The target is a winged helix-turn-helix domain-containing protein from Streptomycetaceae, with this sequence: MQLTFEVIAETLRERIRSGGLGAGDPLPTQAVLMREFGASSLTVQKAMALLKEDGWAVSRPGKGAFVAHYDHAADDLDGPEATVPVGGTAARVEALELALAEAVQQIADLRGRVEALEPGGGERGH

The starting design is a 66-residue minibinder with two helices: SIMEMIKLEILSIIYNILIIIYELRDILTSSPLDKKYYRYKVKENKRKLDEVYNEAGRLDIEAAAQ

Folding the sequences together gives this model.
């Protein structure tokens, strides 16, 4: 049985491969993917991580994920993931800043969902 | 259940933050032994994060079957 994050990742890869999502295009948002596939946020996050790991997508700080400009046949990469890049210490620090911003956003989203479950706070919210 | 998923989301955040911390420590140290330790901790926390994602996938499948 195929895990749901694998289904999501393969569906997005096929959309990219077929041209339905072109290089540089934004990928569907997490909320859209959760609704489309009936999946939890963690499952969507895992699917997006697989696309980034295999070179199909890149993150942009504050803007989400976008289709990468690489040829996307998995076997066309030079072996491991990308052996890429580089930029040295400054690039590594920048990547960590992005990861931290994403973690802070996850905390804020989770806090909002927990507050929405509390009975006294929901007179105006749903 | 909703509570199980919230617990998994909290764990994913914890492991992501630990990964960030150990990656930063790896950048800042010049000691080869410290780098080896920090890289091991990054790998270990990434493995734990993967287990969180697998469990979330299982819960999604169970919810769809209900």

The site has two parts. One is a long target helix running from about Thr89 to Leu117, where hydrophobic residues such as Leu96, Leu100 and Leu110 alternate with polar ones such as Arg92, Gln106 and Arg113. The other comprises the target's stretch from Ala39 to Lys46 and residues near its N-terminus. The binder's first helix lies mostly along the long helix, and its second faces mainly the other part.

Every structure and binding effect described here is computed, and none is measured. Each trial makes one or more edits to the binder and compares the variant with the reference, the best design up to that point, which is initially the starting design.

Is the target held more firmly after Ile6 to Val, Leu24 to Arg and Asp60 to Gln together? No, predicted binding is far weaker, and the variant has no reliable bound arrangement. In the reference, Ile6 and Leu24 of the first helix cover hydrophobic target residues, the former Leu110 and Val114, the latter Leu96. Asp60, on the second helix, hydrogen bonds to the target's Ser40 and Thr43. Valine shortens a hydrophobic contact, arginine brings charge to another, and glutamine changes the reach and charge of a hydrogen-bonding group. Any of these could be responsible.

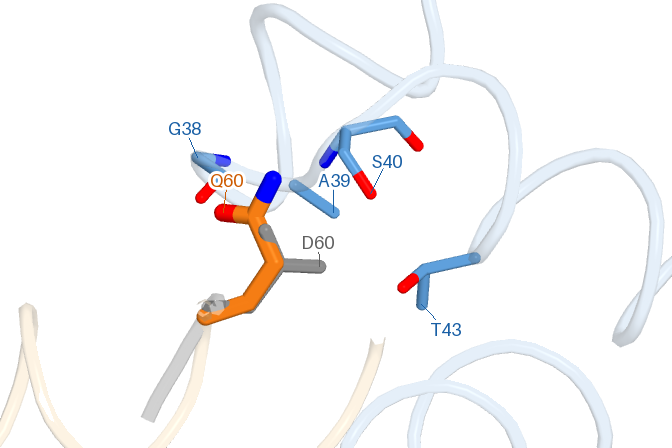
Asp60 to Gln, laid onto the reference pose near target residues Ala39, Ser40 and Thr43, with the old side chain gray, the new one orange and the target's residues blue. Dashes in these pictures mark polar contacts in a single prediction; the text follows the consensus of the predictions, so the two can differ.

Can the Asn16 to Lys variant out-bind the reference? Yes, by a large predicted margin. Asn16, midway along the first helix, only grazes the target's Gln106. Lysine hydrogen bonds to both Gln106 and Gln45, joining the two parts of the site. Its length probably lets it reach amides that asparagine cannot use, and the gain comes even though the binder's Ile10 loosens its contact with the target's Leu110. This variant becomes the reference.

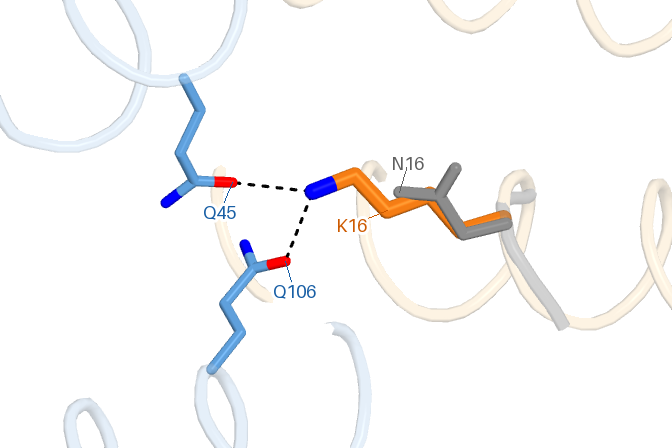
Asn16 to Lys, with target residues Gln45 and Gln106.

Does binding survive Asn54 to Tyr intact? Yes, it is predicted to stay about the same. Asparagine at this second-helix position already rests against the target's Leu3, and tyrosine does likewise. The binder's Ile61 also picks up a contact with Leu3, but neither that nor the larger ring brings a clear benefit. The edit is not kept.

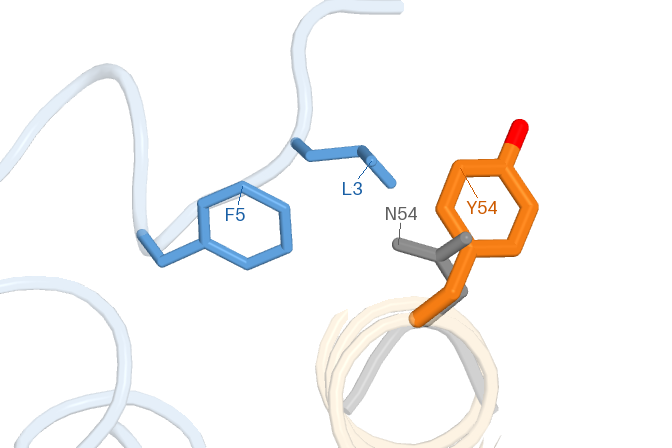
Asn54 to Tyr, with target residues Leu3 and Phe5.

Is combining Ile17 to Leu with Asn54 to Tyr an improvement or a regression? Neither, as predicted binding is on par with the reference. Ile17, on the first helix, has no lasting contact with the target, and leucine just brushes the target's Leu100 and Ala103. Tyr54 again lies against the target's Leu3. Such a light new touch seems to add little, and the reference stands.

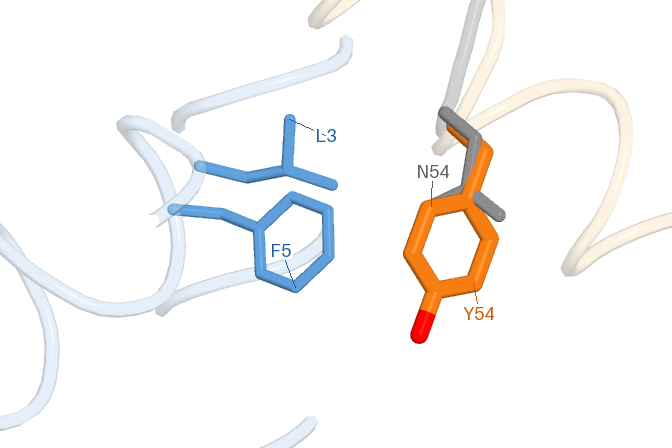
Asn54 to Tyr, with target residues Leu3 and Phe5.

What happens to binding with Leu8 to Ile, Asp50 to Asn and Tyr53 to Arg? It drops sharply in the prediction, and no trustworthy complex emerges. Leu8, on the first helix, has only a glancing contact with the target's Leu42. On the second helix, Asp50 forms a salt bridge with the target's Lys46, while Tyr53 lies against Leu42 and that same lysine. The edits remove a negative charge and add a positive one beside Lys46, a plausible source of trouble, though their separate effects are unknown. All are discarded.

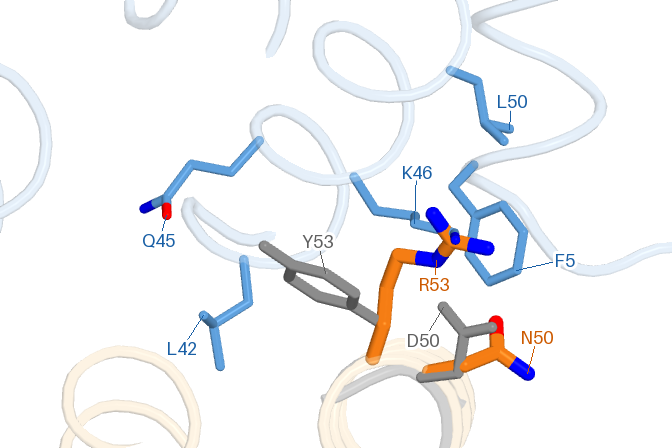
Tyr53 to Arg and Asp50 to Asn, laid onto the reference pose near target residues Leu42, Gln45 and Lys46.

Do Leu11 to Phe, Ile17 to Leu and Gly57 to Gln leave the target more firmly bound? Yes, the model favors this variant. Position 11 stays clear of the target with either side chain, and Leu17 again skims the target's Leu100 and Ala103. The main change is on the second helix, where Gly57 hardly meets the target's Thr43. Glutamine there reaches the target's Thr4 and Phe5 and hydrogen bonds to the backbone of Phe5, although the binder's Ile61 loses a contact with the target's Met1. Gln57 is the likeliest contributor, but it is not tested alone. All three edits enter the reference.

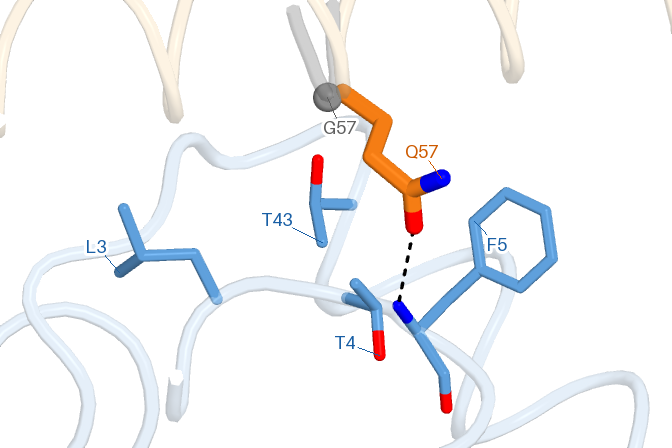
Gly57 to Gln, with target residues Leu3, Thr4, Phe5 and Thr43.

Can the Lys16 to Arg variant bind better than the reference? No, it is predicted to fall short. Arginine keeps the hydrogen bonds to the target's Gln45 and Gln106 and even adds a salt bridge with its Glu102. The contacts do not explain the loss, although the broader guanidinium group may fit less comfortably between the glutamines. An extra salt bridge does not guarantee a gain, and Lys16 stays.

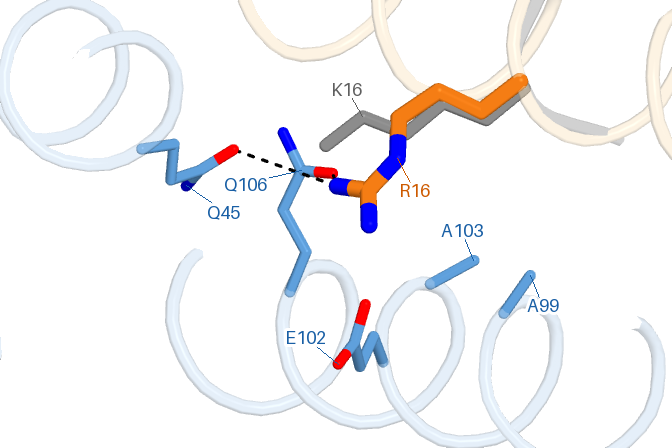
Lys16 to Arg, with target residues Gln45, Glu102 and Gln106.

Does binding hold up after Tyr37 to Glu? Yes, the computed result is essentially unchanged. Neither side chain at this second-helix position makes a persistent contact with the target, which probably explains why swapping an aromatic ring for a negative charge matters so little. The reference keeps Tyr37.

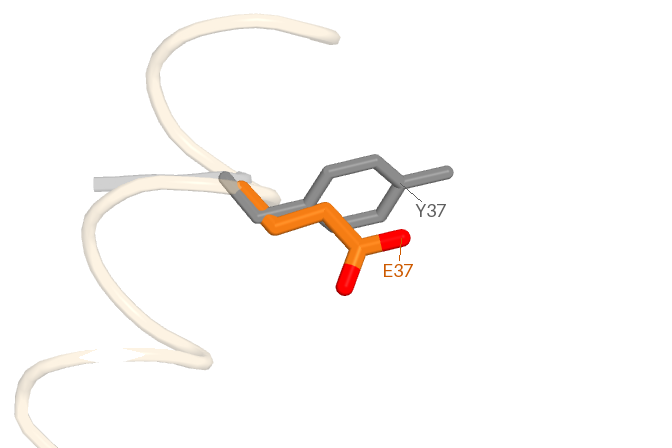
Tyr37 to Glu, with no target residue close enough to be drawn.

Is Met5 to Lys a step forward or back? A step back for predicted binding. The binder's Met5, near the start of the first helix, rests against the target's Ser40, and lysine keeps that contact. The contacts therefore offer no direct explanation. One possibility is that lysine's charge is costly to shield from water here, a cost that neutral methionine avoids. Met5 is retained.

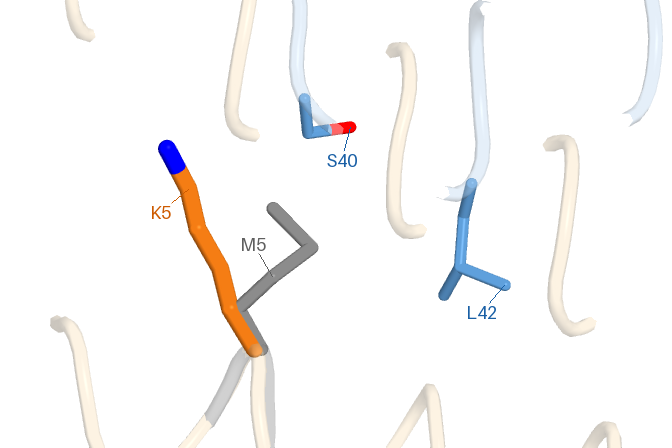
Met5 to Lys, with target residues Ser40 and Leu42.

What does Tyr53 to Lys do to binding? Predicted binding falls steeply, and the model cannot place the binder with confidence. Tyrosine offers a broad ring to the target's Leu42 and Lys46, whereas lysine offers a narrow chain and a charge like that of Lys46. This single edit shows that position 53 is sensitive in its own right. It also agrees with the earlier variant containing Arg53, suggesting that trading the ring for a positive charge suits this spot poorly. Tyr53 stays.

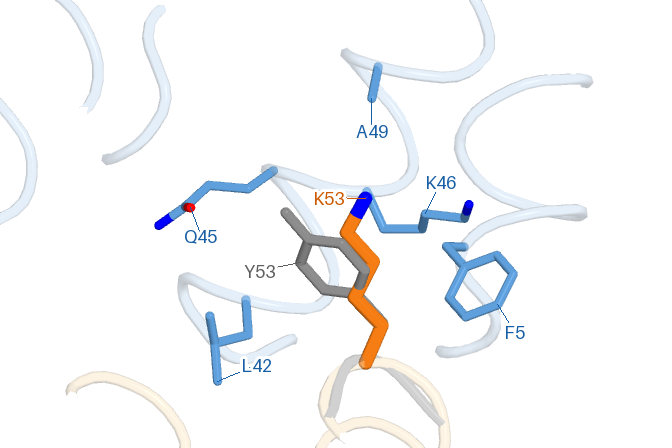
Tyr53 to Lys, laid onto the reference pose near target residues Leu42, Gln45 and Lys46.

Is the target gripped more tightly with Ile27 to Val and Asn54 to Tyr? Yes, more tightly in the prediction. Near the end of the first helix, the smaller valine preserves isoleucine's contact with the target's Arg92. In the current reference Asn54 only just reaches the target's Phe5, and tyrosine now packs against it. Tyr54 brought no clear gain earlier, when it lay against Leu3 and position 57 was glycine, so its value may depend on its neighbors. Val27 could equally contribute, and both edits are carried forward.

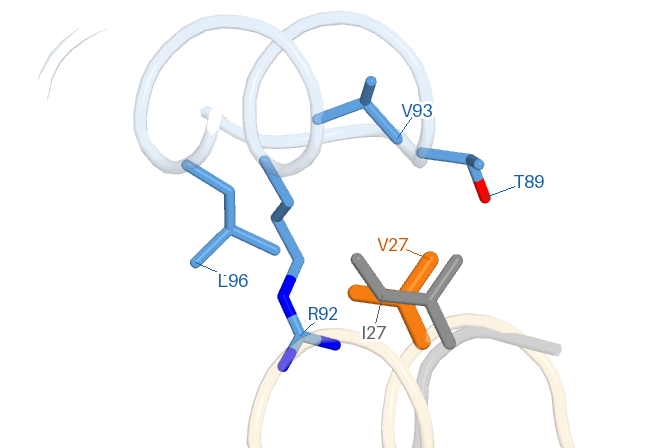
Ile27 to Val, with target residues Thr89, Arg92, Val93 and Leu96.

Can a variant with Glu9 to Asp, Tyr54 to Glu and Gln57 to Ala outdo the reference? No, it is predicted to fall far short. Glu9, on the first helix, lies against the target's Leu42 and Leu110, hydrogen bonds to Ser41 and forms a salt bridge with Arg113. The shorter aspartate keeps the packing and the salt bridge but hydrogen bonds to Gln106 in place of Ser41. Glu54 and Ala57 both touch the target's Leu3 and Phe5, yet the aromatic ring and the hydrogen bond to the Phe5 backbone are gone. The loss may be shared among these edits, and none is kept.

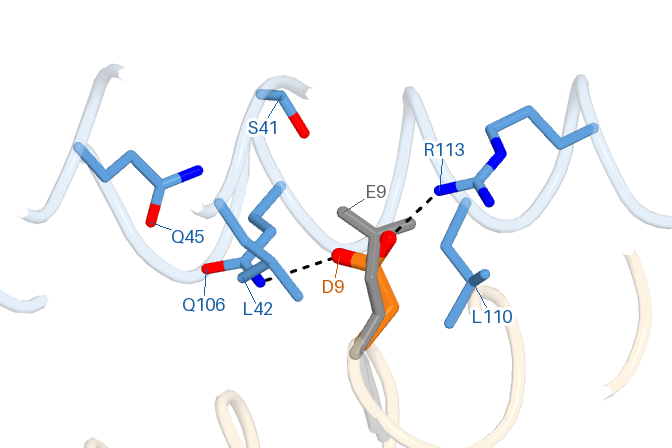
Glu9 to Asp, with target residues Ser41, Leu42, Gln106, Leu110 and Arg113.

Does binding come through Ala56 to Leu intact? No, it is predicted to weaken greatly, with no dependable docking arrangement. Ala56, on the second helix, sets its methyl group against the target's Leu42. Leucine is also hydrophobic but much larger, so the likely problem is lack of room between the two proteins. Ala56 remains.

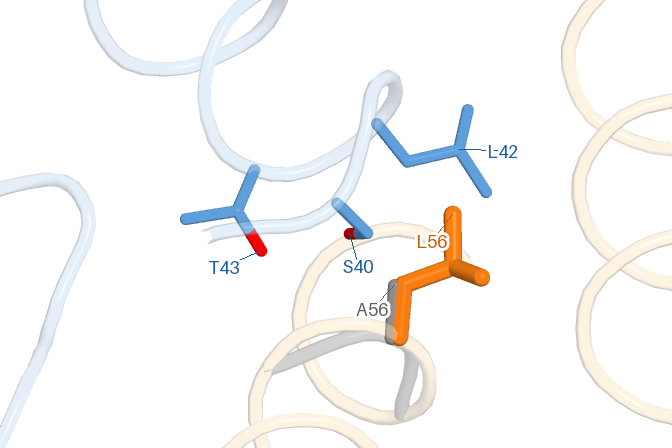
Ala56 to Leu, laid onto the reference pose near target residues Ser40, Leu42 and Thr43.

Is Asp60 to Tyr an improvement or a regression? A large predicted regression, and the binder's position becomes uncertain. Asp60 nestles against the target's Ala39 and Ser40, hydrogen bonding to the backbone of Ser40 and to the side chains of Ser40 and Thr43. A compact carboxylate is well suited to such a cluster of donors at the start of a helix, and a bulky ring probably cannot reproduce that geometry. The earlier variant containing Gln60 fits this reading, though it carried other edits. Asp60 is kept.

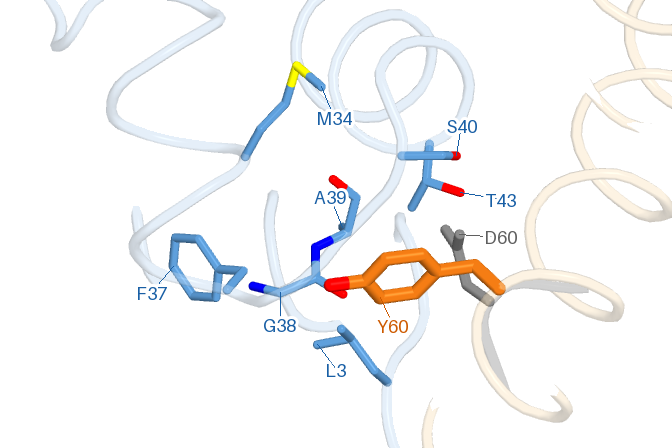
Asp60 to Tyr, laid onto the reference pose near target residues Gly38, Ala39, Ser40 and Thr43.

What happens to binding on introducing Glu9 to Phe? It decreases greatly in the model. Phenylalanine still lies against the target's Leu42 and Leu110 and also touches Gln106, but it loses the Ser41 hydrogen bond and the Arg113 salt bridge. Nearby, the binder's Ser12 loses its hydrogen bond to Gln106, while Lys16 packs closer to that residue. Hydrophobic contact apparently cannot make up for the missing polar interactions. Glu9 stays.

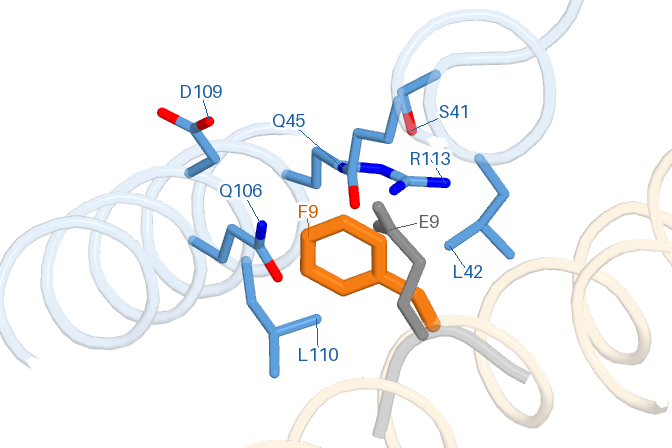
Glu9 to Phe, with target residues Ser41, Leu42, Gln106, Leu110 and Arg113.

Do Ile6 to Lys, Tyr54 to Asn and Ala64 to Gly give a firmer hold on the target? No, the predicted hold is much weaker. Ile6 sits snugly on the target's Leu110 and Val114, whereas lysine merely grazes Val114 and Leu117. Asn54 gives up most of tyrosine's contact with the target's Phe5, and the hydrogen bond from the binder's Ser12 to the target's Gln106 disappears. Position 64, near the binder's C-terminus, has no regular target contact either way. Poorer hydrophobic packing is a reasonable explanation, but no single edit can be blamed. The reference is unchanged.

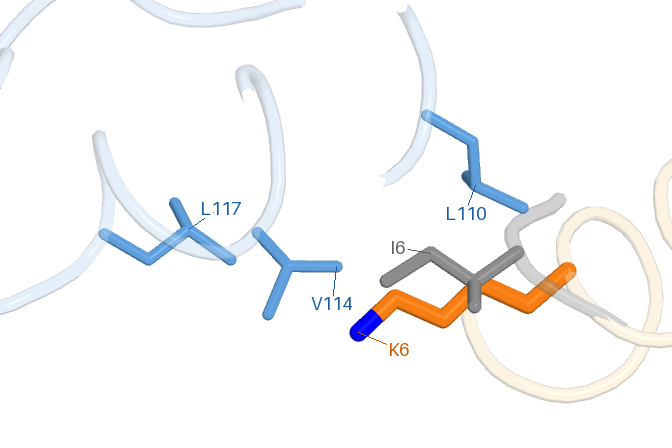
Ile6 to Lys, with target residues Leu110, Val114 and Leu117.

Can Ile2 to Leu, Ile10 to Val and Ala56 to Gly together beat the reference? No, the variant is expected to bind less well. On the first helix, Leu2 makes fuller contact with the target's Leu117 than isoleucine does, and position 10 stays in light contact with its Leu110. Gly56 lacks alanine's methyl group and only brushes the target's Leu42 and Thr43. That lost packing, along with glycine's tendency to destabilize helices, may outweigh any gain at position 2. These edits are dropped.

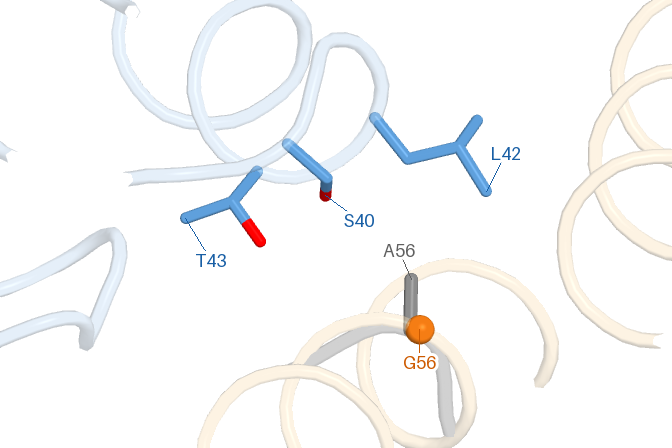
Ala56 to Gly, with target residues Ser40, Leu42 and Thr43.

Does binding survive Lys16 to Asn intact? No, it is predicted to weaken. Restoring the starting residue removes the hydrogen bonds to the target's Gln45 and Gln106, leaving a faint touch on Gln106. The binder's Glu9 also loses its hydrogen bond to the target's Ser41, while Ile10 regains its packing on the target's Leu110. Lysine thus still helps in this later design, perhaps partly by supporting neighboring contacts, and it is retained.

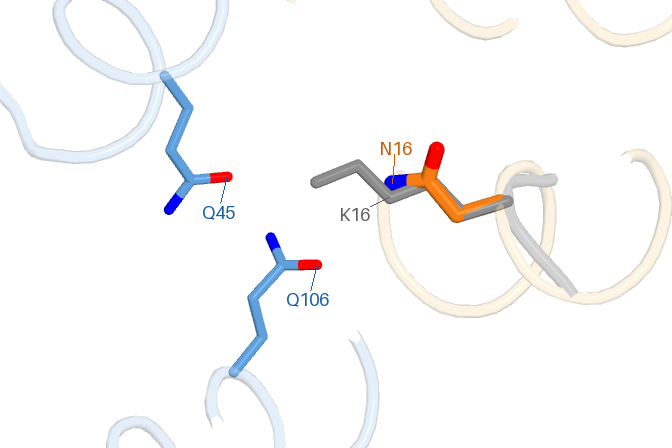
Lys16 to Asn, with target residues Gln45 and Gln106.

The best design overall is the reference established by Ile27 to Val and Asn54 to Tyr, which also carries Leu11 to Phe, Asn16 to Lys, Ile17 to Leu and Gly57 to Gln. It is predicted to bind far better than the starting design, with a confidently modelled interface.

Its sequence is: SIMEMIKLEIFSIIYKLLIIIYELRDVLTSSPLDKKYYRYKVKENKRKLDEVYYEAQRLDIEAAAQ

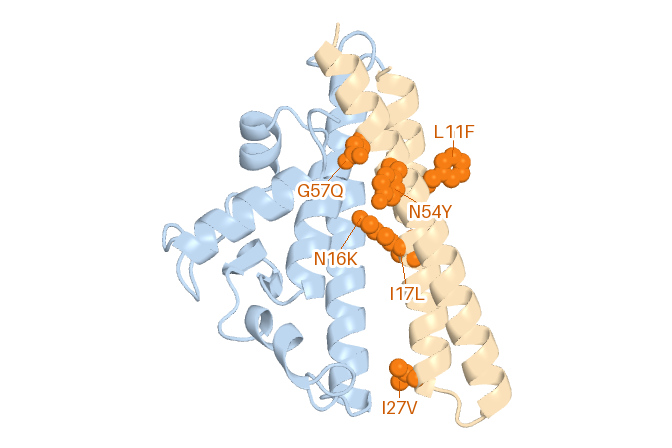
The whole final complex, with the target pale blue, the binder pale orange and the side chains that differ from the start shown as orange spheres.

Against this target, the predictions favor a first helix that combines hydrophobic packing with well-placed polar groups. Lysine at binder position 16 links the target's Gln45 and Gln106 and does better than asparagine or arginine. Glutamate at 9 meets the target's Ser41 and Arg113, and methionine is preferred to lysine at 5. The binder's Ile6, Ile13, Ile20 and Leu24 cover the long target helix, and its Ser12 and Asp26 pair with the target's Gln106 and Arg92, although none of these is tested singly.

On the second helix, the predictions favor the ring of Tyr53 and the small side chain of Ala56 against the target's Leu42, and the compact acid Asp60 at its Ser40 and Thr43. Asp50 complements the target's Lys46. Tyr54 and Gln57 extend the interface to the target's Phe5, though the gains involving them come in combination with other edits. The changes to avoid, by these predictions, are a positive charge at 53, extra bulk at 56, and an aromatic ring in place of the acid at 9 or 60.